The target, UPF0235 protein ADN00_00080 from Chloroflexota: MKSNSPKFKDGKTGVALTVRVTPRSKKNEIVEILDDGTLKIRLTAPPLEGRANKVLIQFLAEVLSVSESRIDIVAGETGRNKLVTIEDMDAKDLQARISLALGVKKD

The starting binder, a nanobody: QVQLVESGGGLVQVGGSLRLSCVVSGSTGRMLLMGWYRQAPGKRREMVADIFGSGDIDYAGSVKGRFTISRDNAKKTSYLQMNNVKPEDTGVYYCRLVASGEYWGQGTQVTVSS

Predicted starting complex, target first:
Amino acid sequence: MKSNSPKFKDGKTGVALTVRVTPRSKKNEIVEILDDGTLKIRLTAPPLEGRANKVLIQFLAEVLSVSESRIDIVAGETGRNKLVTIEDMDAKDLQARISLALGVKKD
Amino acid sequence: QVQLVESGGGLVQVGGSLRLSCVVSGSTGRMLLMGWYRQAPGKRREMVADIFGSGDIDYAGSVKGRFTISRDNAKKTSYLQMNNVKPEDTGVYYCRLVASGEYWGQGTQVTVSS
């Protein structure tokens, strides 16, 4: 399928998703996907700090199989609700990678 | 083809109130985030308030308790209610939308006078 990828800050193409973070958890994991597409994620890092954002980027890179350099947090840097962008990815690819990550987890 | 149009800016006295509106037109897909940002002369644009598709809200510390953001998804509109305004609230207020892409309005001037 061919589509025009939307542009984000800095003019780069990619996809956005929302994440709701629960900090100070025992492990990093995707808990569920909300009806609006938001990922609920538990993180081991302390709440509302730069450490939580760094851990979130590392976790997303791992579970989505993309480099950390393609992932940015572009809103909610100090809150539990965050807007994340991923360079050079479209919505279909993102959904497939999320589904794969959850399928492996459920096995 | 996506447009964001801010309205409601203007002159307001210290301690007064003002309500800003941002209407989104065009095909956006799911609206993940609507926000209000501001820029004073000689300063960087800063976040004032963000409201997520879930309804969750973040405020800048300088406006907590004084400003309220809301959104009406049916009307594709966000609102910023500014109460008890201060001189440091003066600036150009921009609407932000993140959906299929990132979009900004042209801005509306808010000037707080004593």
């Amino acid at each position: 399928m061919k589509s025009n990828s939307p542009k984000f800050k800095d003019g780069k193409t990619g996809v956005a998703l929302t994440v709701r973070v629960t900090p100070r958890s025992k492990k990093n994991e995707i808990v569920e996907i909300l009806d609006d597409g938001t990922l609920k994620i538990r993180l081991t890092a302390p709440p509302l700090e730069g450490r939580a954002n760094k851990v979130l980027i590392q976790f997303l890179a791992e579970v989505l199989s993309v480099s950390e350099s393609r992932i940015d947090i572009v809103a909610g840097e100090t809150g539990r609700n965050k807007l994340v962008t991923i360079e050079d990815m479209d919505a279909k690819d993102l959904q497939a990678r999320i589904s794969l990550a959850l399928g492996v987890k459920k096995d | 083809q996506v447009q964001l149009v801010e309205s409601g800016g203007g002159l307001v006295q210290v301690g007064g109130s003002l309500r800003l509106s941002c209407v989104v037109s065009g095909s956006t897909g799911r609206m993940l985030l609507m926000g209000w940002y501001r820029q004073a002369p000689g300063k960087r644009r800063e976040m004032v308030a963000d409201i997520f598709g879930s309804g969750d809200i973040d405020y800048a510390g300088s406006v907590k308790g004084r400003f309220t953001i809301s959104r009406d998804n049916a009307k594709k509109t966000s609102y910023l209610q500014m109460n008890n305004v201060k001189p440091e609230d003066t600036g150009v207020y921009y609407c932000r939308l993140v959906a299929s892409g990132e979009y900004w309005g042209q801005g509306t001037q808010v000037t707080v006078s004593s």

The site is a set of target strands and adjoining loops. Target Ala16, Val74, Ala75 and Leu83 offer a nonpolar surface, while Thr18, Arg20, Asp36 and Asn81 supply polar and charged groups. All three binder CDR loops take part. Numbering is sequential along each chain and follows no antibody scheme. All structures and binding outcomes here are computed, and none is measured. Each trial mutates the parent sequence, meaning the best design so far.

Trial 1 makes V98W in CDR3, where Val98 rests against target Leu83. The modelled interaction gets stronger, and Trp98 enters the parent sequence. It keeps Leu83 and also reaches target Phe8, Ala16, Val74 and Thr85. The broad indole ring probably covers nonpolar surface that valine leaves open.

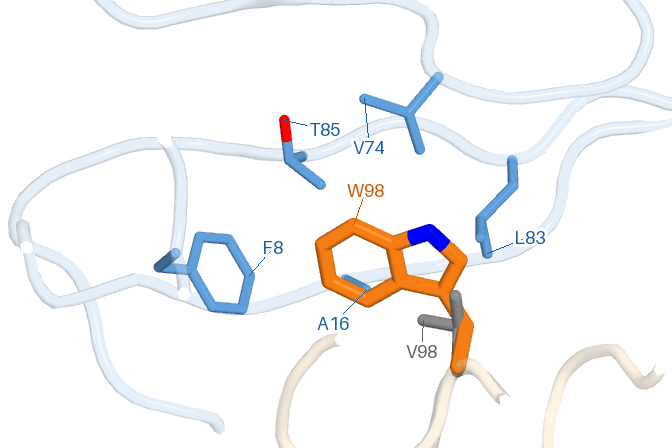
V98W, with the old side chain gray, the new one orange, and target Phe8, Ala16, Val74, Leu83 and Thr85 blue. The close-ups each come from a single predicted structure, whose polar contacts are dashed; the text counts only contacts that most of the models share.

Trial 2 tries F52L in CDR2, where Phe52 lies against target Thr18, Asn81 and Lys82. The variant is predicted to bind far worse. No reliable arrangement of the complex emerges, so we can only infer that leucine replaces the ring poorly in these surroundings.

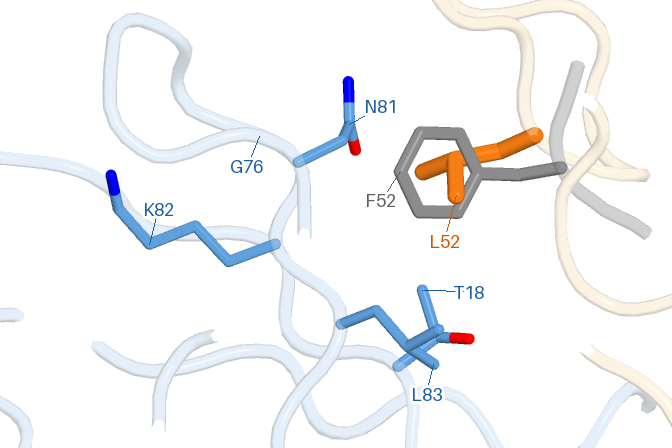
F52L with target Thr18, Asn81 and Lys82.

In trial 3, D56L replaces a CDR2 aspartate that forms a salt bridge with target Arg20 and touches Asn81. This is predicted to diminish binding sharply. Leu56 touches both residues but cannot pair charges, and in this parent sequence nothing seems to make up the loss.

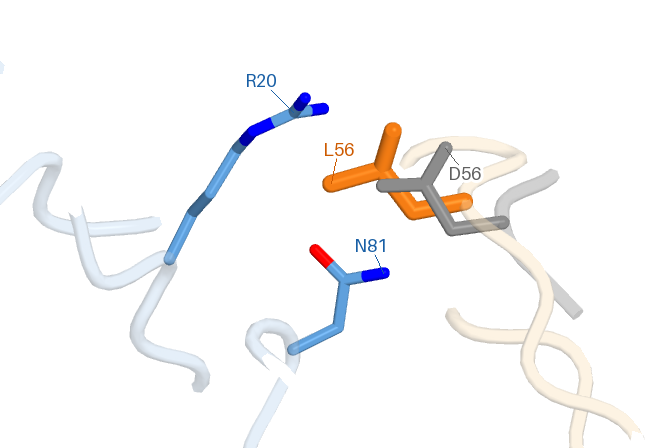
D56L with target Arg20 and Asn81.

Trial 4 combines L32K, F52L, D56Q and Y103F. Leu32 in CDR1 contacts target Ala16 and Leu83, Phe52 and Asp56 sit as before, and Tyr103 has no lasting partner. The result is expected to be a much weaker binder. The nanobody shifts: Lys32 hydrogen-bonds to the target Ala16 backbone, Leu52 and Gln56 keep only target Asn81, and Phe103 stays free. Lost packing and the lost salt bridge may both contribute.

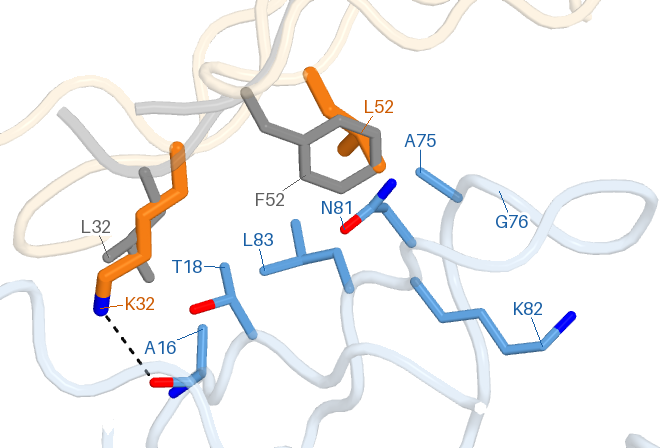
F52L and L32K with target Ala16, Thr18, Asn81 and Leu83.

Trial 5 makes I57R, at a CDR2 position with no persistent target contact. The mutation is predicted to be harmless but brings no gain, and is not kept. Arg57 finds no partner either, which probably explains the tie.

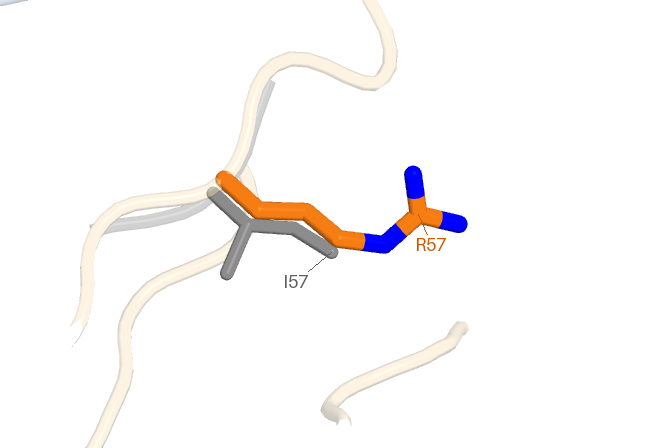
I57R, with no target residue near enough to draw.

Trial 6 brings together R30K, L33T, F52D and S100R. In CDR1, Arg30 hydrogen-bonds to the target Asp36 backbone and Leu33 touches target Leu83. Phe52 has its usual partners, and Ser100 grazes target Phe8. The modelled interaction gets far weaker, and the binder has no dependable placement. Making two nonpolar contact residues polar is a plausible cause, though no mutation is isolated.

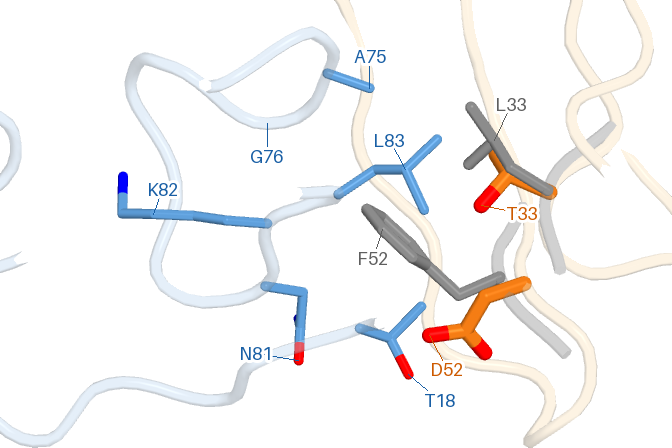
F52D and L33T, overlaid on the parent's pose, with target Thr18, Asn81 and Leu83.

Trial 7, F52Y, adds a hydroxyl to the ring that meets target Thr18, Asn81 and Lys82. Predicted binding is about unchanged, so Phe52 stays. Tyr52 preserves those contacts and hydrogen-bonds to the Asn81 backbone. The new bond may only repay the cost of taking the hydroxyl out of water.

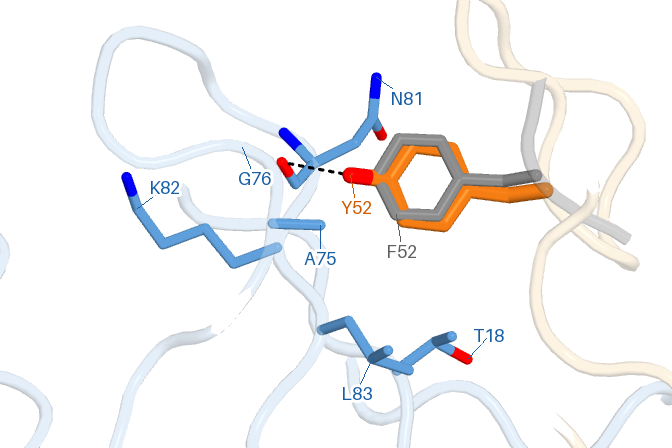
F52Y with target Thr18, Asn81 and Lys82.

In trial 8, L32F and L33Y enlarge the leucines that share target Leu83, with Leu32 also touching target Ala16. The variant is predicted to bind about as well and is set aside. Phe32 keeps only target Ala16, while Tyr33 meets target Ala75 and Leu83. The binder moves, parting Phe52 from target Thr18 and Trp98 from target Ala16, so gains and losses may cancel.

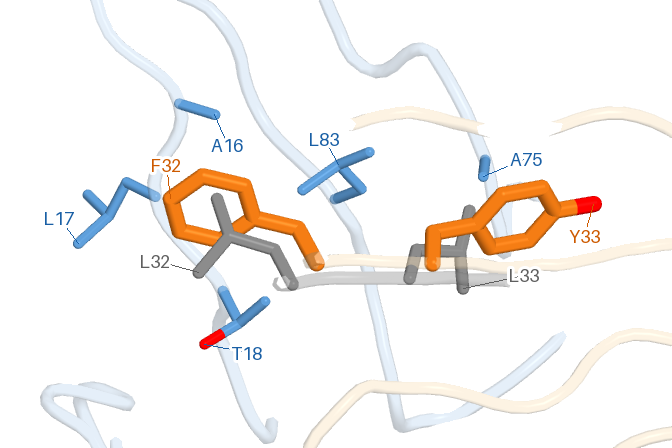
L32F and L33Y with target Ala16, Ala75 and Leu83.

Trial 9 makes F52Y, S54M, D58K and W98L. Phe52 and Trp98 sit as described, the Ser54 backbone bonds to target Asp36, and Asp58 skims target Gly76, Gly79 and Asn81. The set is predicted to be very harmful, leaving the geometry uncertain. Since F52Y alone is neutral, suspicion falls on the other mutations, including the loss of the indole.

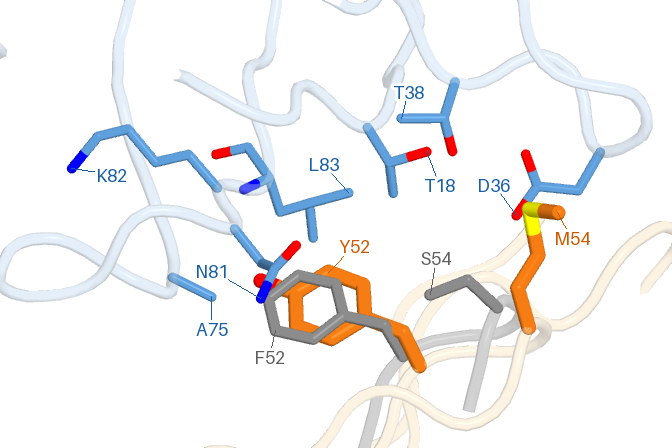
F52Y and S54M, overlaid on the parent's pose, with target Thr18, Asp36 and Asn81.

Trial 10 tests S27N in CDR1, where serine makes no stable target contact. The modelled interaction holds level, and the parent sequence stands. Asn27 is equally unengaged, so the target probably sees little difference.

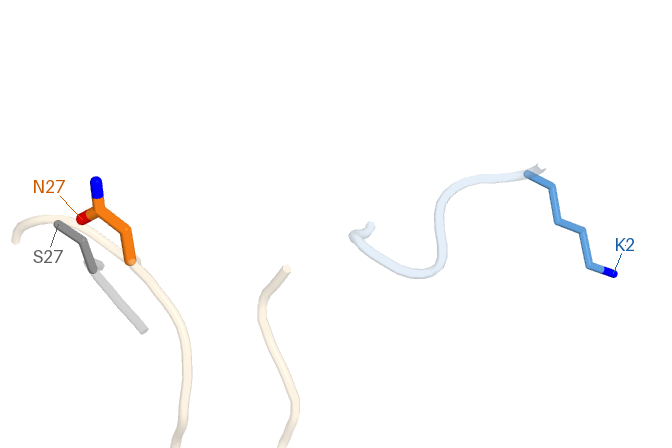
S27N with target Lys2.

Trial 11 pairs W98L with S100L. Trp98 spans the patch around target Leu83, and Ser100 brushes target Phe8. The pair is predicted to diminish binding greatly, and no trustworthy pose results. Leucine, like valine, is probably too small for the patch, although S100L may share the blame.

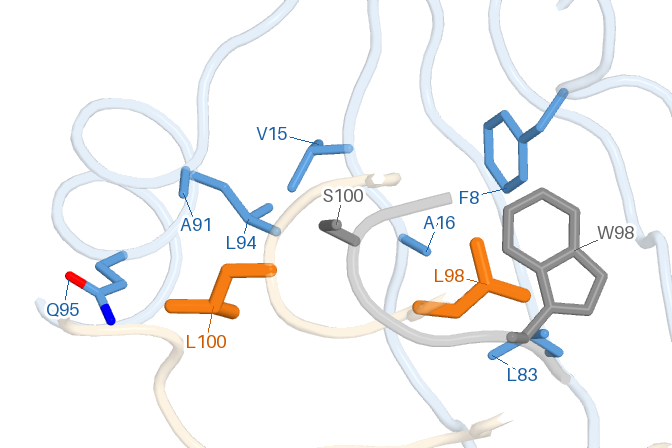
W98L and S100L with target Phe8, Ala16 and Leu83.

Trial 12 pairs S27D with F52I, changing the unengaged serine and the ring against target Thr18, Asn81 and Lys82. This variant is predicted to bind better and becomes the parent sequence. Asp27 has no steady partner, and Ile52 keeps target Thr18 and Asn81. The binder settles differently: Leu33 leaves target Leu83, Asp56 leans on target Arg20, and both Asp50 and the Asp56 backbone hydrogen-bond to target Asn81. A closer CDR2 fit may explain the gain, but neither mutation is tested alone.

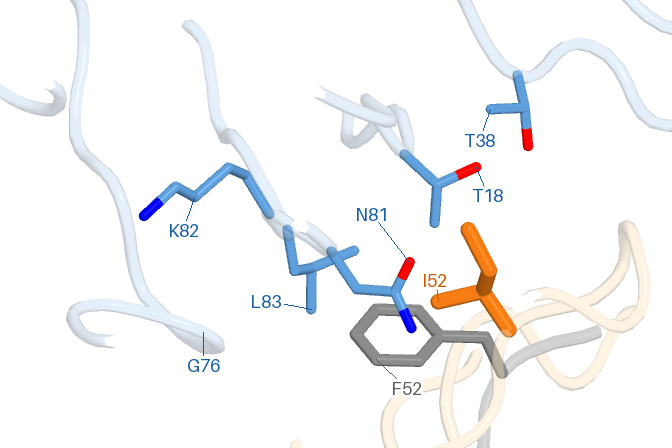
F52I with target Thr18, Asn81 and Lys82.

Trial 13 combines L32I, D56Y, R96K and S100I. Leu32 touches target Ala16 and Leu83, Asp56 pairs with target Arg20, Arg96 in CDR3 bonds to the target Val74 backbone, and Ser100 grazes target Pro6. The modelled interaction gets much weaker. Tyr56 reaches target Leu34 and Lys40 but lacks the salt bridge. Ile32 and Lys96 make only glancing contact, Ile100 has no steady partner, and Arg30 loses its bond to target Asp36. These scattered losses probably outweigh what tyrosine adds.

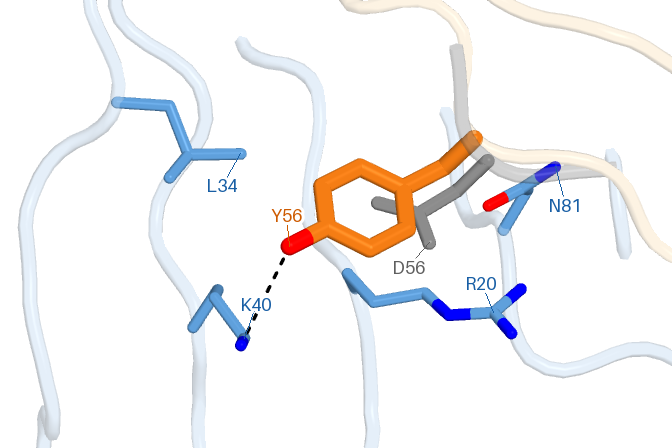
D56Y with target Arg20, Leu34, Lys40 and Asn81.

In trial 14, R30N shortens the side chain that bonds to the target Asp36 backbone. The result is expected to be a far weaker binder. Asn30 hardly reaches Asp36, and the nanobody shifts. Asp50 and Asp56 lose their hydrogen bonds to target Asn81, and Asp58 loses a salt bridge to target Arg20. In this parent sequence, Arg30 seems to steady the pose that CDR2 relies on.

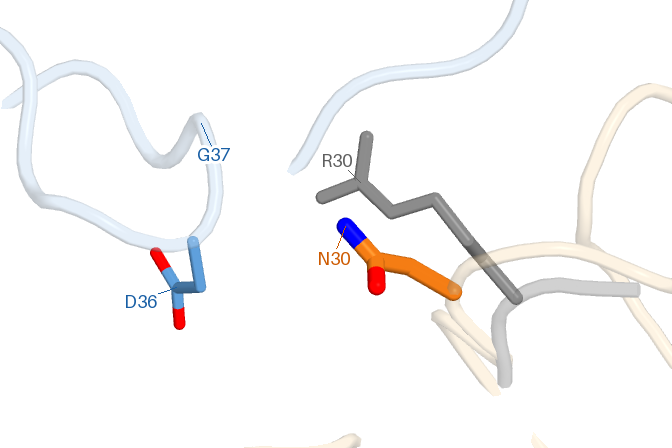
R30N with target Asp36 and Gly37.

Trial 15 makes R30H, D50H, D58N and S100M. Arg30 bonds to target Asp36, Asp50 bonds to target Asn81, and Ser100 brushes target Pro6. Asp58 engages target Arg20 and the stretch from Gly79 to Asn81. The variant is predicted to bind much worse and cannot be placed reliably. Disturbing several polar anchors at once is the likely cause.

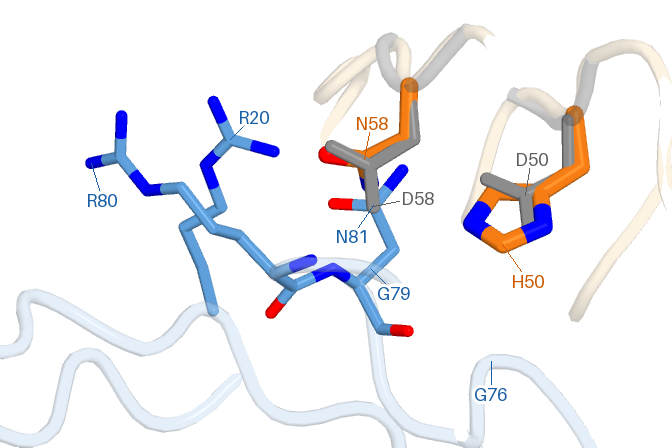
D58N and D50H, overlaid on the parent's pose, with target Arg20, Arg80 and Asn81.

Trial 16, I52L, moves the branch point of the side chain touching target Thr18 and Asn81. It is predicted to be very harmful. Leu52 keeps only Asn81 as the binder shifts. CDR1 gains some packing, but Asp50 and Ser54 lose their bonds to target Asn81 and Asp36, respectively. With these neighbours, side-chain shape at position 52 appears to set how CDR2 sits.

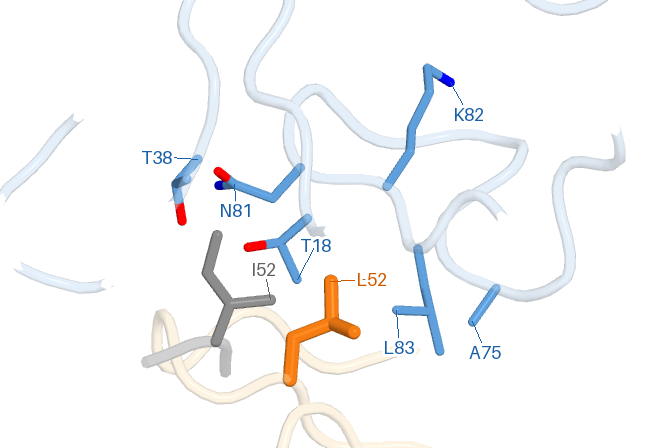
I52L with target Thr18, Thr38 and Asn81.

Trial 17 reverses a charge with D58K. Asp58 pairs with target Arg20, lies along Gly79 to Asn81, and bonds to the backbone of Arg80 and Asn81. The modelled interaction gets far weaker, with no well-defined complex. Lysine is probably repelled by the target arginines, and its side chain cannot accept hydrogen bonds.

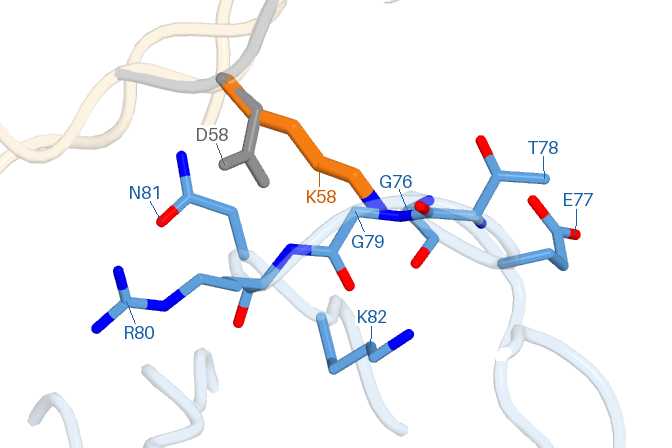
D58K, overlaid on the parent's pose, with target Gly79, Arg80 and Asn81.

Trial 18 combines T28V, I52L, D56L and I57R. Thr28 has no steady partner, Ile52 touches target Thr18 and Asn81, Asp56 pairs with target Arg20, and Ile57 grazes target Arg20 and Asn81. Together the mutations are predicted to boost binding, and all enter the parent sequence. Val28 stays free, and Leu52 holds both of isoleucine's contacts. Leu56 lies against target Arg20 and Leu34, keeping its backbone bond to Asn81. The Arg57 backbone bonds to target Arg20, while Asp58 moves its salt bridge to target Arg80.

Notice that leucine at 52 or 56 is predicted to be harmful when introduced alone in earlier trials, and I57R neutral. The mutations appear to depend on their context, with new packing and bonding perhaps replacing the Asp56 charge pair.

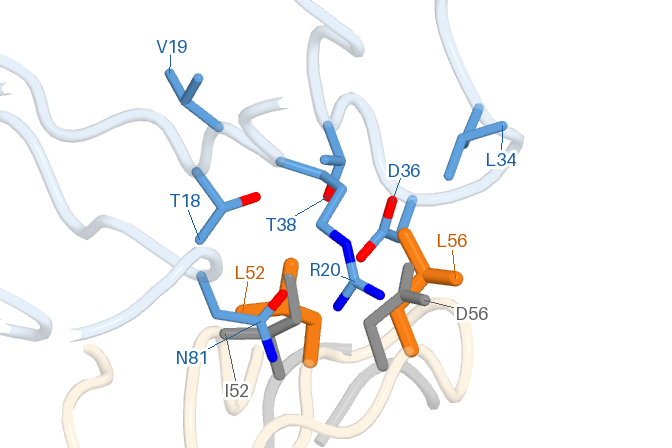
I52L and D56L with target Thr18, Arg20, Leu34 and Asn81.

Trial 19 applies R30N to this parent sequence, where Arg30 still bonds to the target Asp36 backbone. The variant is predicted to bind about equally well, and Arg30 is retained. Asn30 merely brushes target Asn4. The contacts do not explain the contrast with trial 14, though the remodelled CDR2 may need less support.

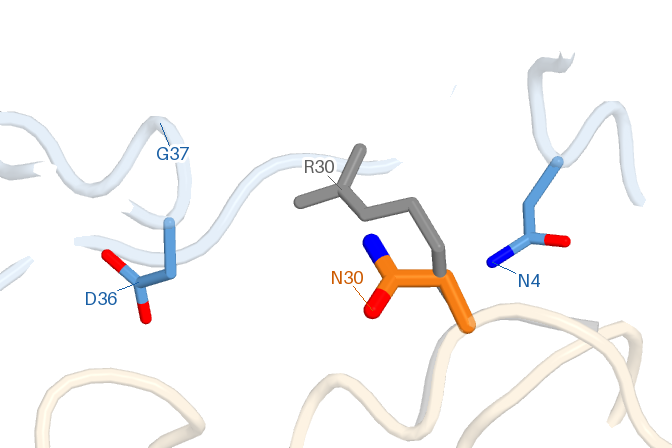
R30N with target Asn4, Asp36 and Gly37.

The best design overall comes from trial 18 and is expected to be a far stronger binder than the start. It carries S27D, T28V, F52L, D56L, I57R and V98W: QVQLVESGGGLVQVGGSLRLSCVVSGDVGRMLLMGWYRQAPGKRREMVADILGSGLRDYAGSVKGRFTISRDNAKKTSYLQMNNVKPEDTGVYYCRLWASGEYWGQGTQVTVSS

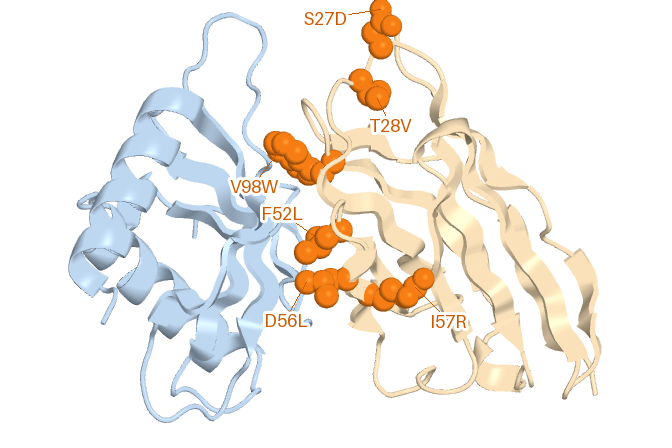
The final complex, with the target pale blue, the binder pale orange, and side chains that differ from the start as orange spheres.

What does this target want from a binder? The predictions favor a large aromatic side chain at binder position 98, where tryptophan covers target Ala16, Val74, Leu83 and Thr85. Nonpolar residues at 32 and 33 join it on target Leu83, while Arg96 and, less consistently, Arg30 appear to help by bonding to the target backbone.

In CDR2, they favor a hydrophobic residue at 52 against target Thr18 and Asn81, Asp50 bonded to target Asn81, and a negative charge at 58 near target Arg20 and Arg80. Position 56 can use aspartate for a salt bridge or, with suitable neighbours, leucine for packing. The loop's backbone adds bonds to target Arg20, Asp36 and Asn81.

The predictions disfavor lysine at 58, along with combinations that shrink Trp98 or put polar side chains at 32 and 33 or a charge at 52. Changes at 30, 52 and 56 are best judged in context, because the same residue can be costly in one parent sequence and acceptable in another.